Designing a nanobody against a SnoaL-like protein

The nanobody covers a surface built from loops, helical segments and strands on a SnoaL-like domain-containing protein from Actinomycetes. The loops are rich in glycine and serine, which leave their backbone accessible, while the strands carry several large hydrophobic side chains. All structures and outcomes here are computed predictions rather than measurements, and real binding may differ.

Target sequence: MTDNTAHPRPDLPFDQRLQYLADRVEIQDLMVRYALGQDLHQAGDNGVLEQWDTVFAPEATVDYSAAGGPPLKDIHYRVLVDVMRGSDGSMSGLLKWQHFQGVSAVDVDGDTAVARTQHLHTHKGGLDGQGWNLIETGFFVDRLVRRPEGWRIVHRTLEIIWMDSFPTV

Starting nanobody: EVQLVESGGGLVQPGGSLRLSCAASGFYFSVNYMSWVRQAPGKGLEWVATISPDGDSTDYVDSVKGRFTISRDNAKKSLYLQMNSLRAEDTAVYYCAKTYGPSREITSRGQGTLVTVSS

Backbone model:
């Protein structure tokens, strides 16, 4: 299997190219639903799983150890939600956030796929008018499978290129 | 509910040492950045030090570099600040804080412990 995440799409017969295009579009929609799971649910709204249960396979795991070290390596995605959200989560006390994602480089091989997606995450502090904001850049690296209900992520790795913070104005 | 309880403050002479402790509960301690912040009489909050979740990355305000050491014990859910070569200007209420990522954004803090440095 050739890794197409950085290369042109495979040269396939026309009917197979149509299916490949449809798969790529569905996978892009998946990446958007992940971001909406965070961004439609701001402080006080912990409904992330409304979107994420349609993004991740039921058994899916994530590796967010780049952000939180070994305790966040290969955990269930619902454990990640518990760690991040709610009154006891790491994001509790933040004012607003936004999770921009770029167009994914996707390689589909039958019923499996891999994807690499650039991310730009922003988190605004300062509920009391003072605080700090965080900007984080990097990639998501995903393994996906086709299921009866559509494509689903079975494993997501967070990679961080750089992070920096600055005072709230 | 996040709970942070500081201890170890007190009265000490200039040049002395103190070790502050913070007992944490009600959140996933080992995956959060933790910080010490302080408030001198009549002043705003000043960030003092931050430590990454695994303890491998630390950062300090310039005025305490070389004198203060932040550390953590994830098994005991505890945060520490070793303060050496104390100066009168270190007098403050010291707070244990849960901070967001490597930023100085305080998402929760305790009630603090008073450190007084006086001859």
């Amino acid at each position: 299997m050739t890794d197409n995440t950085a290369h042109p799409r495979p040269d396939l017969p026309f009917d197979q190219r149509l299916q490949y295009l449809a798969d790529r579009v569905e996978i892009q929609d998946l990446m958007v639903r992940y971001a909406l799971g965070q961004d439609l649910h701001q402080a006080g709204d912990n409904g992330v799983l409304e979107q994420w249960d349609t993004v991740f396979a039921p058994e899916a795991t994530v590796d967010y150890s780049a952000a939180g070290g070994p305790p966040l390596k290969d955990i269930h995605y619902r454990v990640l939600v518990d760690v991040m959200r709610g009154s006891d989560g790491s994001m509790s006390g933040l004012l607003k956030w936004q999770h921009f994602q770029g167009v994914s480089a996707v390689d589909v091989d039958g019923d499996t796929a891999v994807a690499r997606t650039q991310h730009l995450h922003t988190h605004k502090g300062g509920l009391d008018g003072q605080g700090w904001n965080l900007i984080e850049t990097g990639f998501f690296v995903d393994r996906l499978v086709r299921r009866p209900e559509g494509w689903r992520i079975v494993h997501r790795t967070l990679e961080i290129i750089w992070m920096d913070s600055f005072p709230t104005v | 509910e996040v709970q942070l309880v500081e201890s170890g403050g007190g009265l000490v002479q200039p040049g002395g040492s103190l070790r502050l402790s913070c007992a944490a509960s009600g959140f996933y301690f080992s995956v959060n950045y933790m910080s010490w912040v302080r408030q001198a009489p009549g002043k705003g909050l000043e960030w003092v030090a931050t430590i990454s979740p695994d303890g491998d990355s630390t950062d300090y305000v310039d005025s305490v570099k070389g004198r203060f050491t932040i550390s953590r014990d994830n098994a005991k859910k505890s945060l520490y600040l070793q303060m050496n070569s104390l100066r009168a200007e270190d007098t403050a209420v010291y707070y244990c804080a849960k901070t967001y990522g490597p930023s100085r954004e305080i998402t929760s803090r305790g009630q603090g412990t008073l450190v007084t440095v006086s001859s």

Residues are numbered sequentially along each chain, not by an antibody scheme. Each design is made from, and compared with, the best sequence so far, called the parent sequence.

The first design is S30→T + Y100→F + P102→R + E105→Q. In the binder's CDR1, S30 grazes target G68 and P71. In CDR3, Y100 lies among target S90, M91, L94, H123 and L134 and hydrogen-bonds to H123, P102 rests on target L134 and M163, and E105 bonds to the backbone of target G126 and W132. Predicted binding is stronger, and this becomes the parent sequence. The binder shifts its pose: F100 keeps the hydrophobic pocket without the hydrogen bond, R102 bonds to the backbone of target A66 and A67, and Q105 lies against target W132 and bonds to S165. The new polar contacts may help, but no single mutation can take the credit.

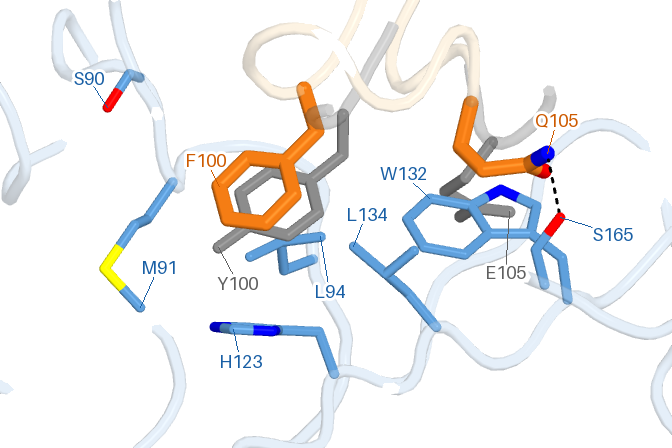
Y100→F and E105→Q, with old side chains in gray, new ones in orange, and target residues including L94, H123, W132 and S165 in blue. Each close-up shows one of several predicted models, with close polar atoms joined by dashes; the description keeps to bonds found in a majority of the models.

Y28→L changes a CDR1 tyrosine that contacts target V83, D88 and G89 and shares a backbone hydrogen bond with D88. Computed binding goes down. Leucine only brushes V83 and D88, suggesting that it covers this patch less well than the longer, flat tyrosine.

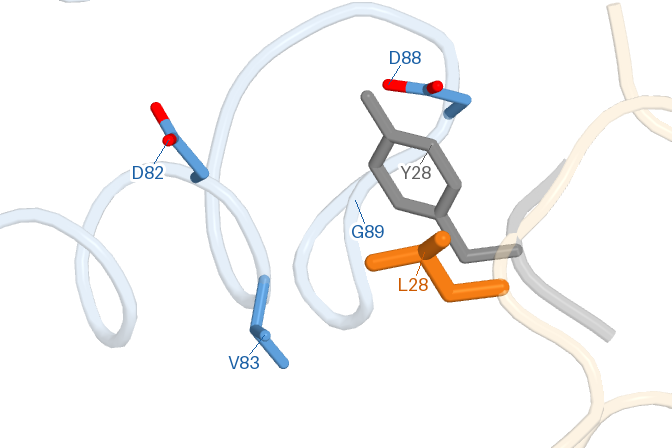
Y28→L beside target D82, V83, D88 and G89.

T99→N + F100→Y + R102→K + Q105→H alters CDR3, where T99 has no steady target contact, F100 occupies the pocket, R102 bonds to target A66 and A67, and Q105 bonds to target S165. The combination is predicted to destabilize the complex. Y100 regains the bond to target H123 and H105 keeps glutamine's contacts, but K102 lacks the bond to A66, and binder Y28 loses its bond to target D88. These losses may outweigh the gain.

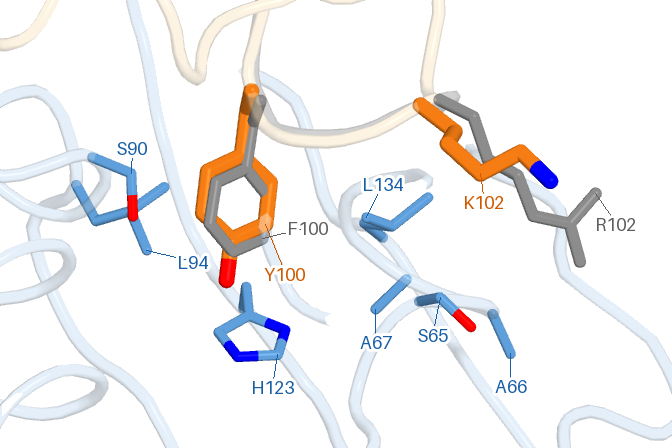
F100→Y and R102→K with target A66, A67, L94, H123 and L134.

In K98→L + T107→N, the original lysine hydrogen-bonds to the backbone of target S90 and S92, while the threonine lightly touches target S92 through L94, L127 and W132. Predicted binding is much weaker. The binder can no longer be placed reliably, so its new contacts are unknown. Leucine's side chain cannot donate hydrogen bonds, which is a plausible cause, although the two mutations are not separated.

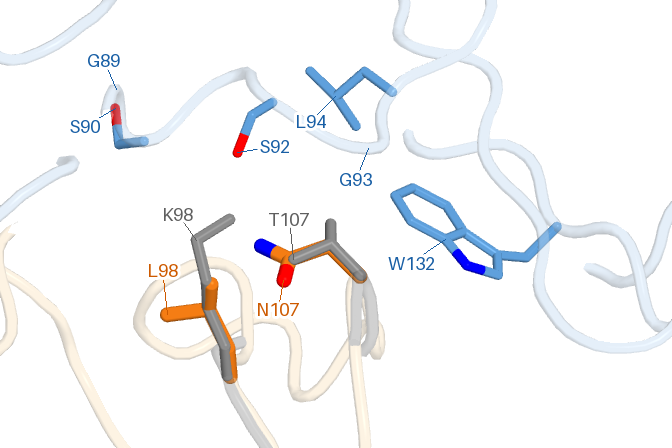
K98→L and T107→N laid onto the earlier pose, near target S90, S92, G93 and W132.

F27→N replaces a CDR1 phenylalanine that only skims target D88. Computed binding goes up, and the mutation is carried forward. The backbones of binder N27 and Y28 now hydrogen-bond to D88, and binder V2 settles against it. Removing a bulky, little-used ring probably lets the loop fit more closely around the aspartate.

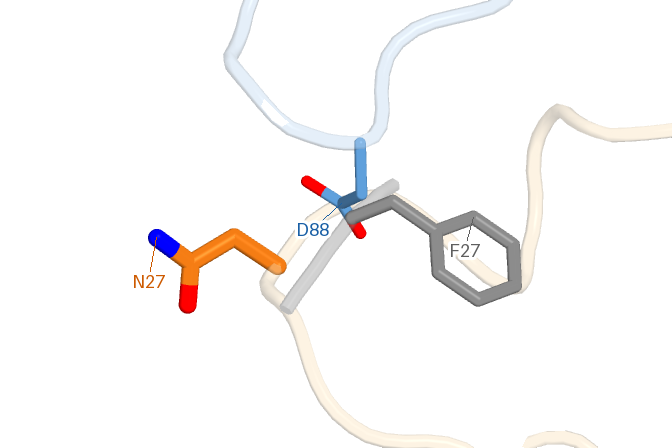
F27→N at target D88, with the old binder laid onto the new pose.

F100→W enlarges the ring that sits among target S90, M91, L94, H123, W132 and L134. This is predicted to destabilize the complex greatly. Tryptophan touches the same residues, so the contacts do not explain the result, though its larger ring may strain the fit.

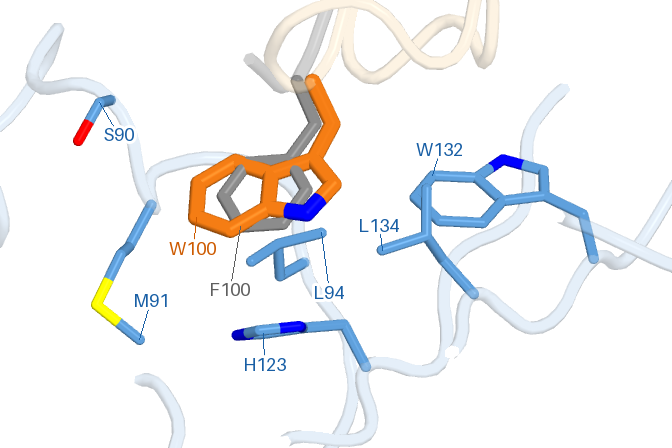
F100→W among target S90, M91, L94, H123, W132 and L134.

F100→V puts a small, branched side chain in place of the same pocket-filling ring. Computed binding goes down sharply. Valine reaches only target W132 and L134, and the backbone of binder I106 loses its hydrogen bond to W132. Being hydrophobic is apparently not enough if much of the pocket is left empty.

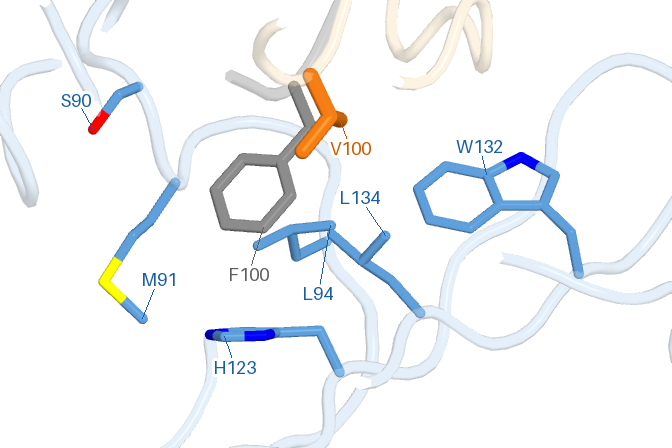
F100→V among target S90, M91, L94, H123, W132 and L134.

The next design is N27→F + Y33→F + G101→F + I106→P. In the parent sequence, N27 bonds to target D88, Y33 rests on target G68, G101 grazes target A67, and I106 contacts target L127 and bonds to W132. Predicted binding is weaker. F101 gains contact with target A67, L134 and M163, but binder positions 27, 28 and 106 lose their backbone hydrogen bonds. Proline has no amide hydrogen to donate, and the lost bonds may cost more than the added packing returns.

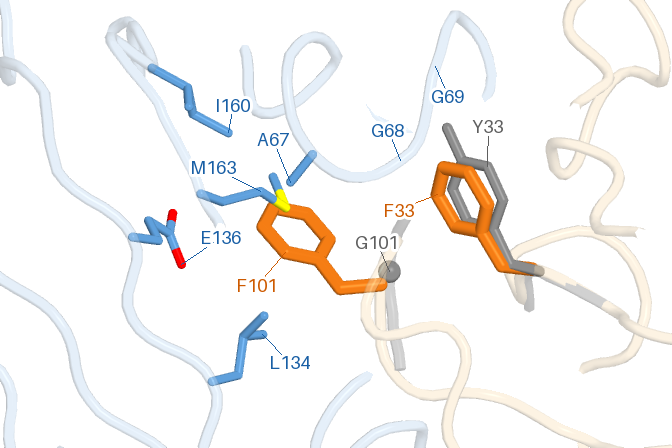
G101→F and Y33→F near target A67, G68, L134 and M163.

N27→F + Y33→F + T99→V + R102→P again changes the residues facing target D88 and G68, along with T99, which has no steady contact, and R102, now loosely touching target A66, A67, I160 and M163. Computed binding goes down a long way. P102 lies against A67 and M163, V99 finds no steady partner, and the hydrogen bonding around D88 is reduced and rearranged. Both that disturbance and proline's rigid backbone could contribute.

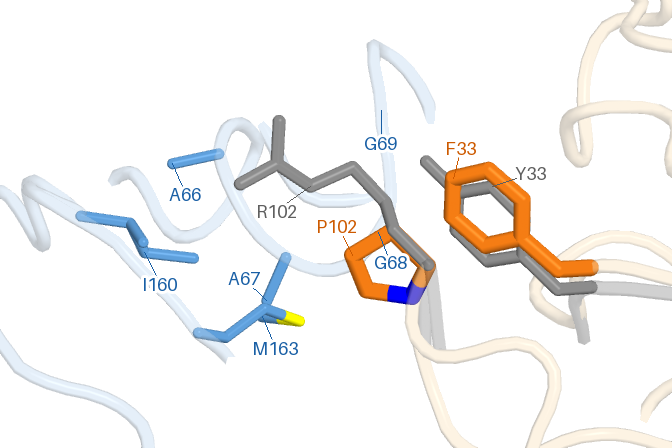
R102→P and Y33→F near target A66, A67, G68 and M163.

Y28→L + S103→V replaces the tyrosine spanning target D82, V83, G86, D88 and G89 and a CDR3 serine touching target L134. The pair is predicted to destabilize the complex strongly. V103 adds contacts with target M163 through S165, but L28 no longer reaches D82, and binder D54 leaves target P70. Leucine at 28 is unfavorable alone in an earlier parent sequence, so it probably accounts for part of the loss.

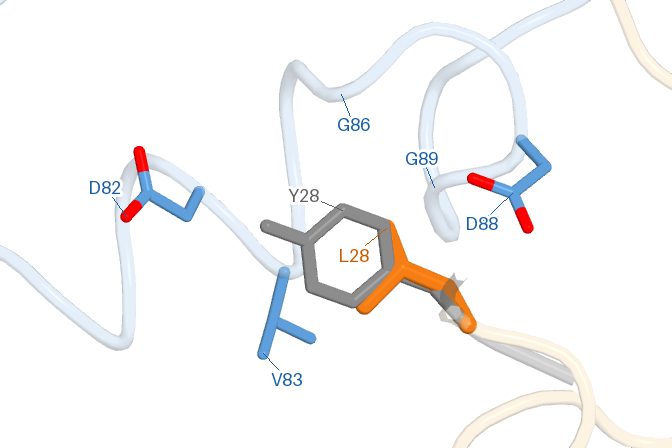
Y28→L with target D82, V83, G86, D88 and G89.

Q105→W exchanges the glutamine that lies against target W132 and hydrogen-bonds to S165. Predicted binding is far weaker. No dependable bound arrangement emerges, perhaps because a large, rigid ring cannot fit where the slender glutamine does.

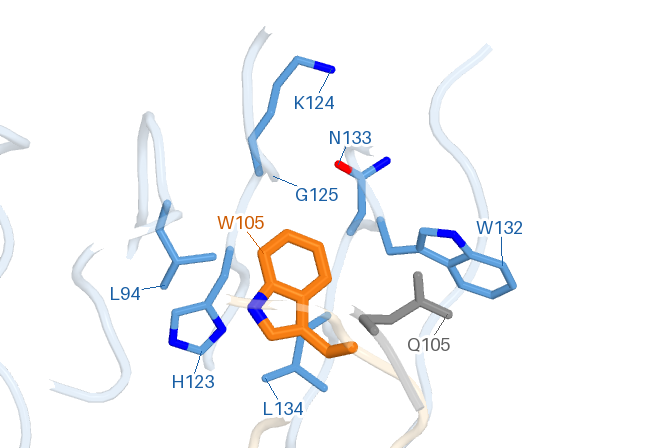
Q105→W near target H123, G125, W132 and L134.

In N32→R + S108→I, the original CDR1 asparagine bonds to the backbone of target D88, and the CDR3 serine just reaches target L127. Computed binding goes down. R32 keeps the bond and adds a salt bridge to D88, while I108 merely brushes target S92. However, binder Y28 loses its packing against D88 and binder D54 leaves target P70, so the salt bridge may come at the expense of the surrounding fit.

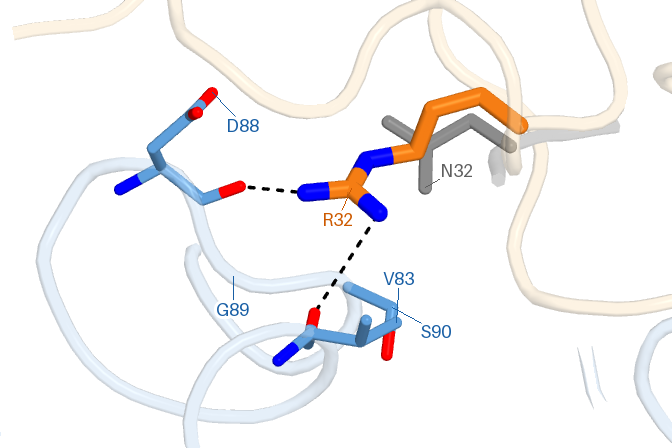
N32→R beside target V83, D88, G89 and S90.

Y28→F removes only the hydroxyl from the tyrosine covering target D82, V83, G86, D88 and G89. The mutation is predicted to destabilize the complex. Phenylalanine retains contact only with D88, and binder positions 27, 28 and 32 lose their hydrogen bonds to that residue. The hydroxyl seems to help seat the ring, and the surrounding loop with it.

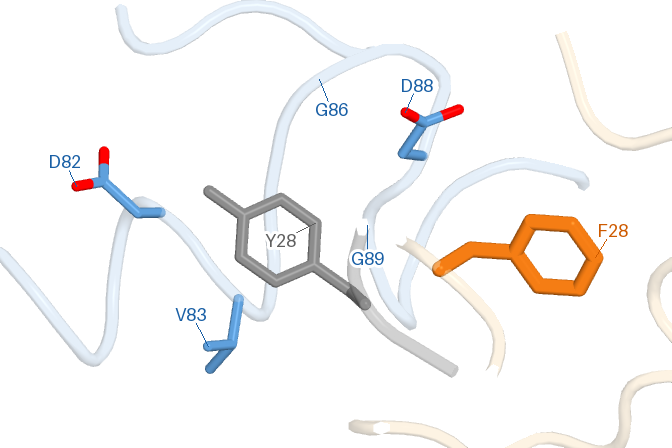
Y28→F with target D82, V83, G86, D88 and G89.

N27→K + G101→I changes the asparagine whose backbone bonds to target D88 and the glycine that grazes target A67. Predicted binding is stronger, and both mutations enter the parent sequence. K27 keeps the backbone bond, I101 fits against target A67 and M163, and binder R102 also closes on M163. Added hydrophobic packing with CDR1 left intact is a likely explanation, although neither mutation is tested alone.

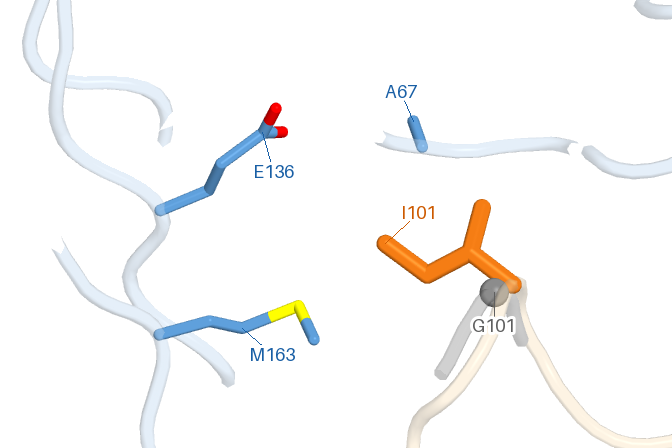
G101→I near target A67, E136 and M163.

K27→F + R102→P replaces the lysine at target D88 and the arginine that bonds to the backbone of target A66 and lies along M163. Computed binding goes down steeply. P102 keeps contact with M163 but loses the bond, and although F27 touches D88, the backbone bonds from binder positions 27 and 28 disappear. As in earlier designs, phenylalanine at 27 appears to disturb this loop, and proline may add to the cost.

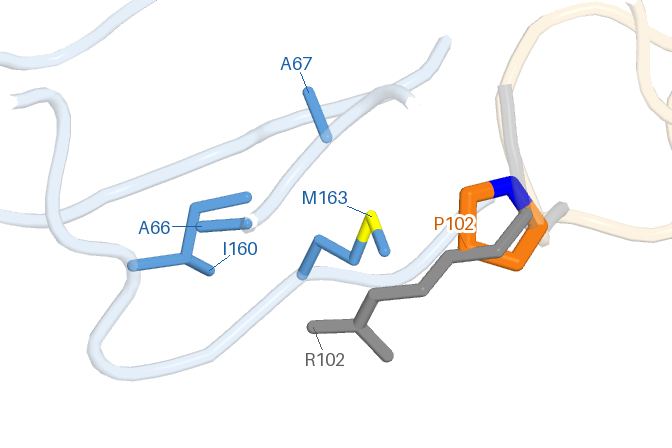
R102→P near target A66, A67, I160 and M163.

Q105→Y substitutes tyrosine for the glutamine contacting target W132 and S165. Predicted binding is much weaker, and the binder's position becomes uncertain. Taken with the tryptophan result, this suggests that the site has little room for a large aromatic side chain, even one able to hydrogen-bond.

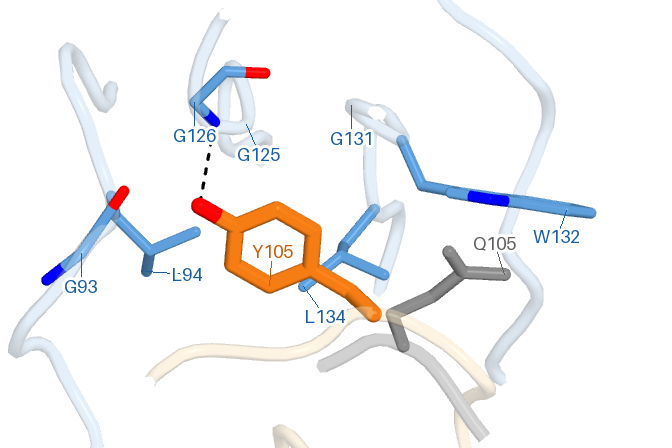
Q105→Y near target L94, G125, G126, W132 and L134.

The best design overall is S30→T + F27→K + Y100→F + G101→I + P102→R + E105→Q relative to the start, and its predicted binding is far stronger, with a confidently modelled interface.

Final nanobody: EVQLVESGGGLVQPGGSLRLSCAASGKYFTVNYMSWVRQAPGKGLEWVATISPDGDSTDYVDSVKGRFTISRDNAKKSLYLQMNSLRAEDTAVYYCAKTFIRSRQITSRGQGTLVTVSS

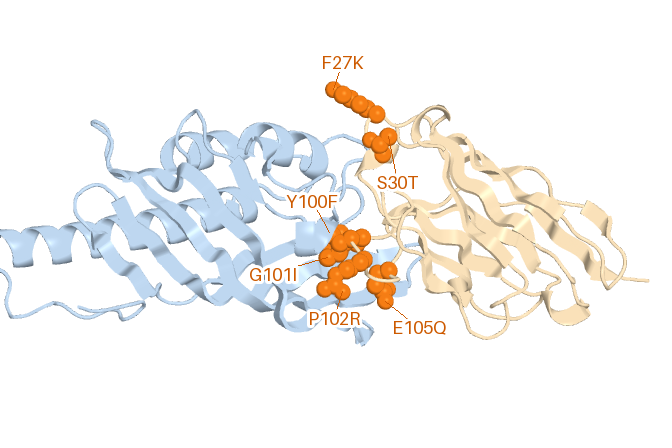
The whole final complex, with the target in pale blue, the binder in pale orange, and side chains that differ from the start as orange spheres.

The predictions favor a binder that surrounds target D88 with CDR1 and fills the neighboring hydrophobic surface with CDR3. In CDR1, the backbone of positions 27 to 29 and the side chain of N32 hydrogen-bond to D88. This arrangement goes with a polar residue at 27, lysine or asparagine rather than phenylalanine, and with tyrosine at 28, where neither leucine nor phenylalanine does as well.

In CDR3, the predictions favor phenylalanine at 100 for the pocket around target L94, H123 and L134, and glutamine at 105 beside target W132 and S165. With less certainty, because they change only in combination, they also favor K98 for bonding to the target's loop backbone, isoleucine at 101 against target A67 and M163, and arginine at 102 reaching target A66. The changes to avoid are tryptophan or valine at 100, large aromatic rings at 105, and combinations that gain packing while giving up backbone hydrogen bonds, such as those carrying proline at 102 or 106.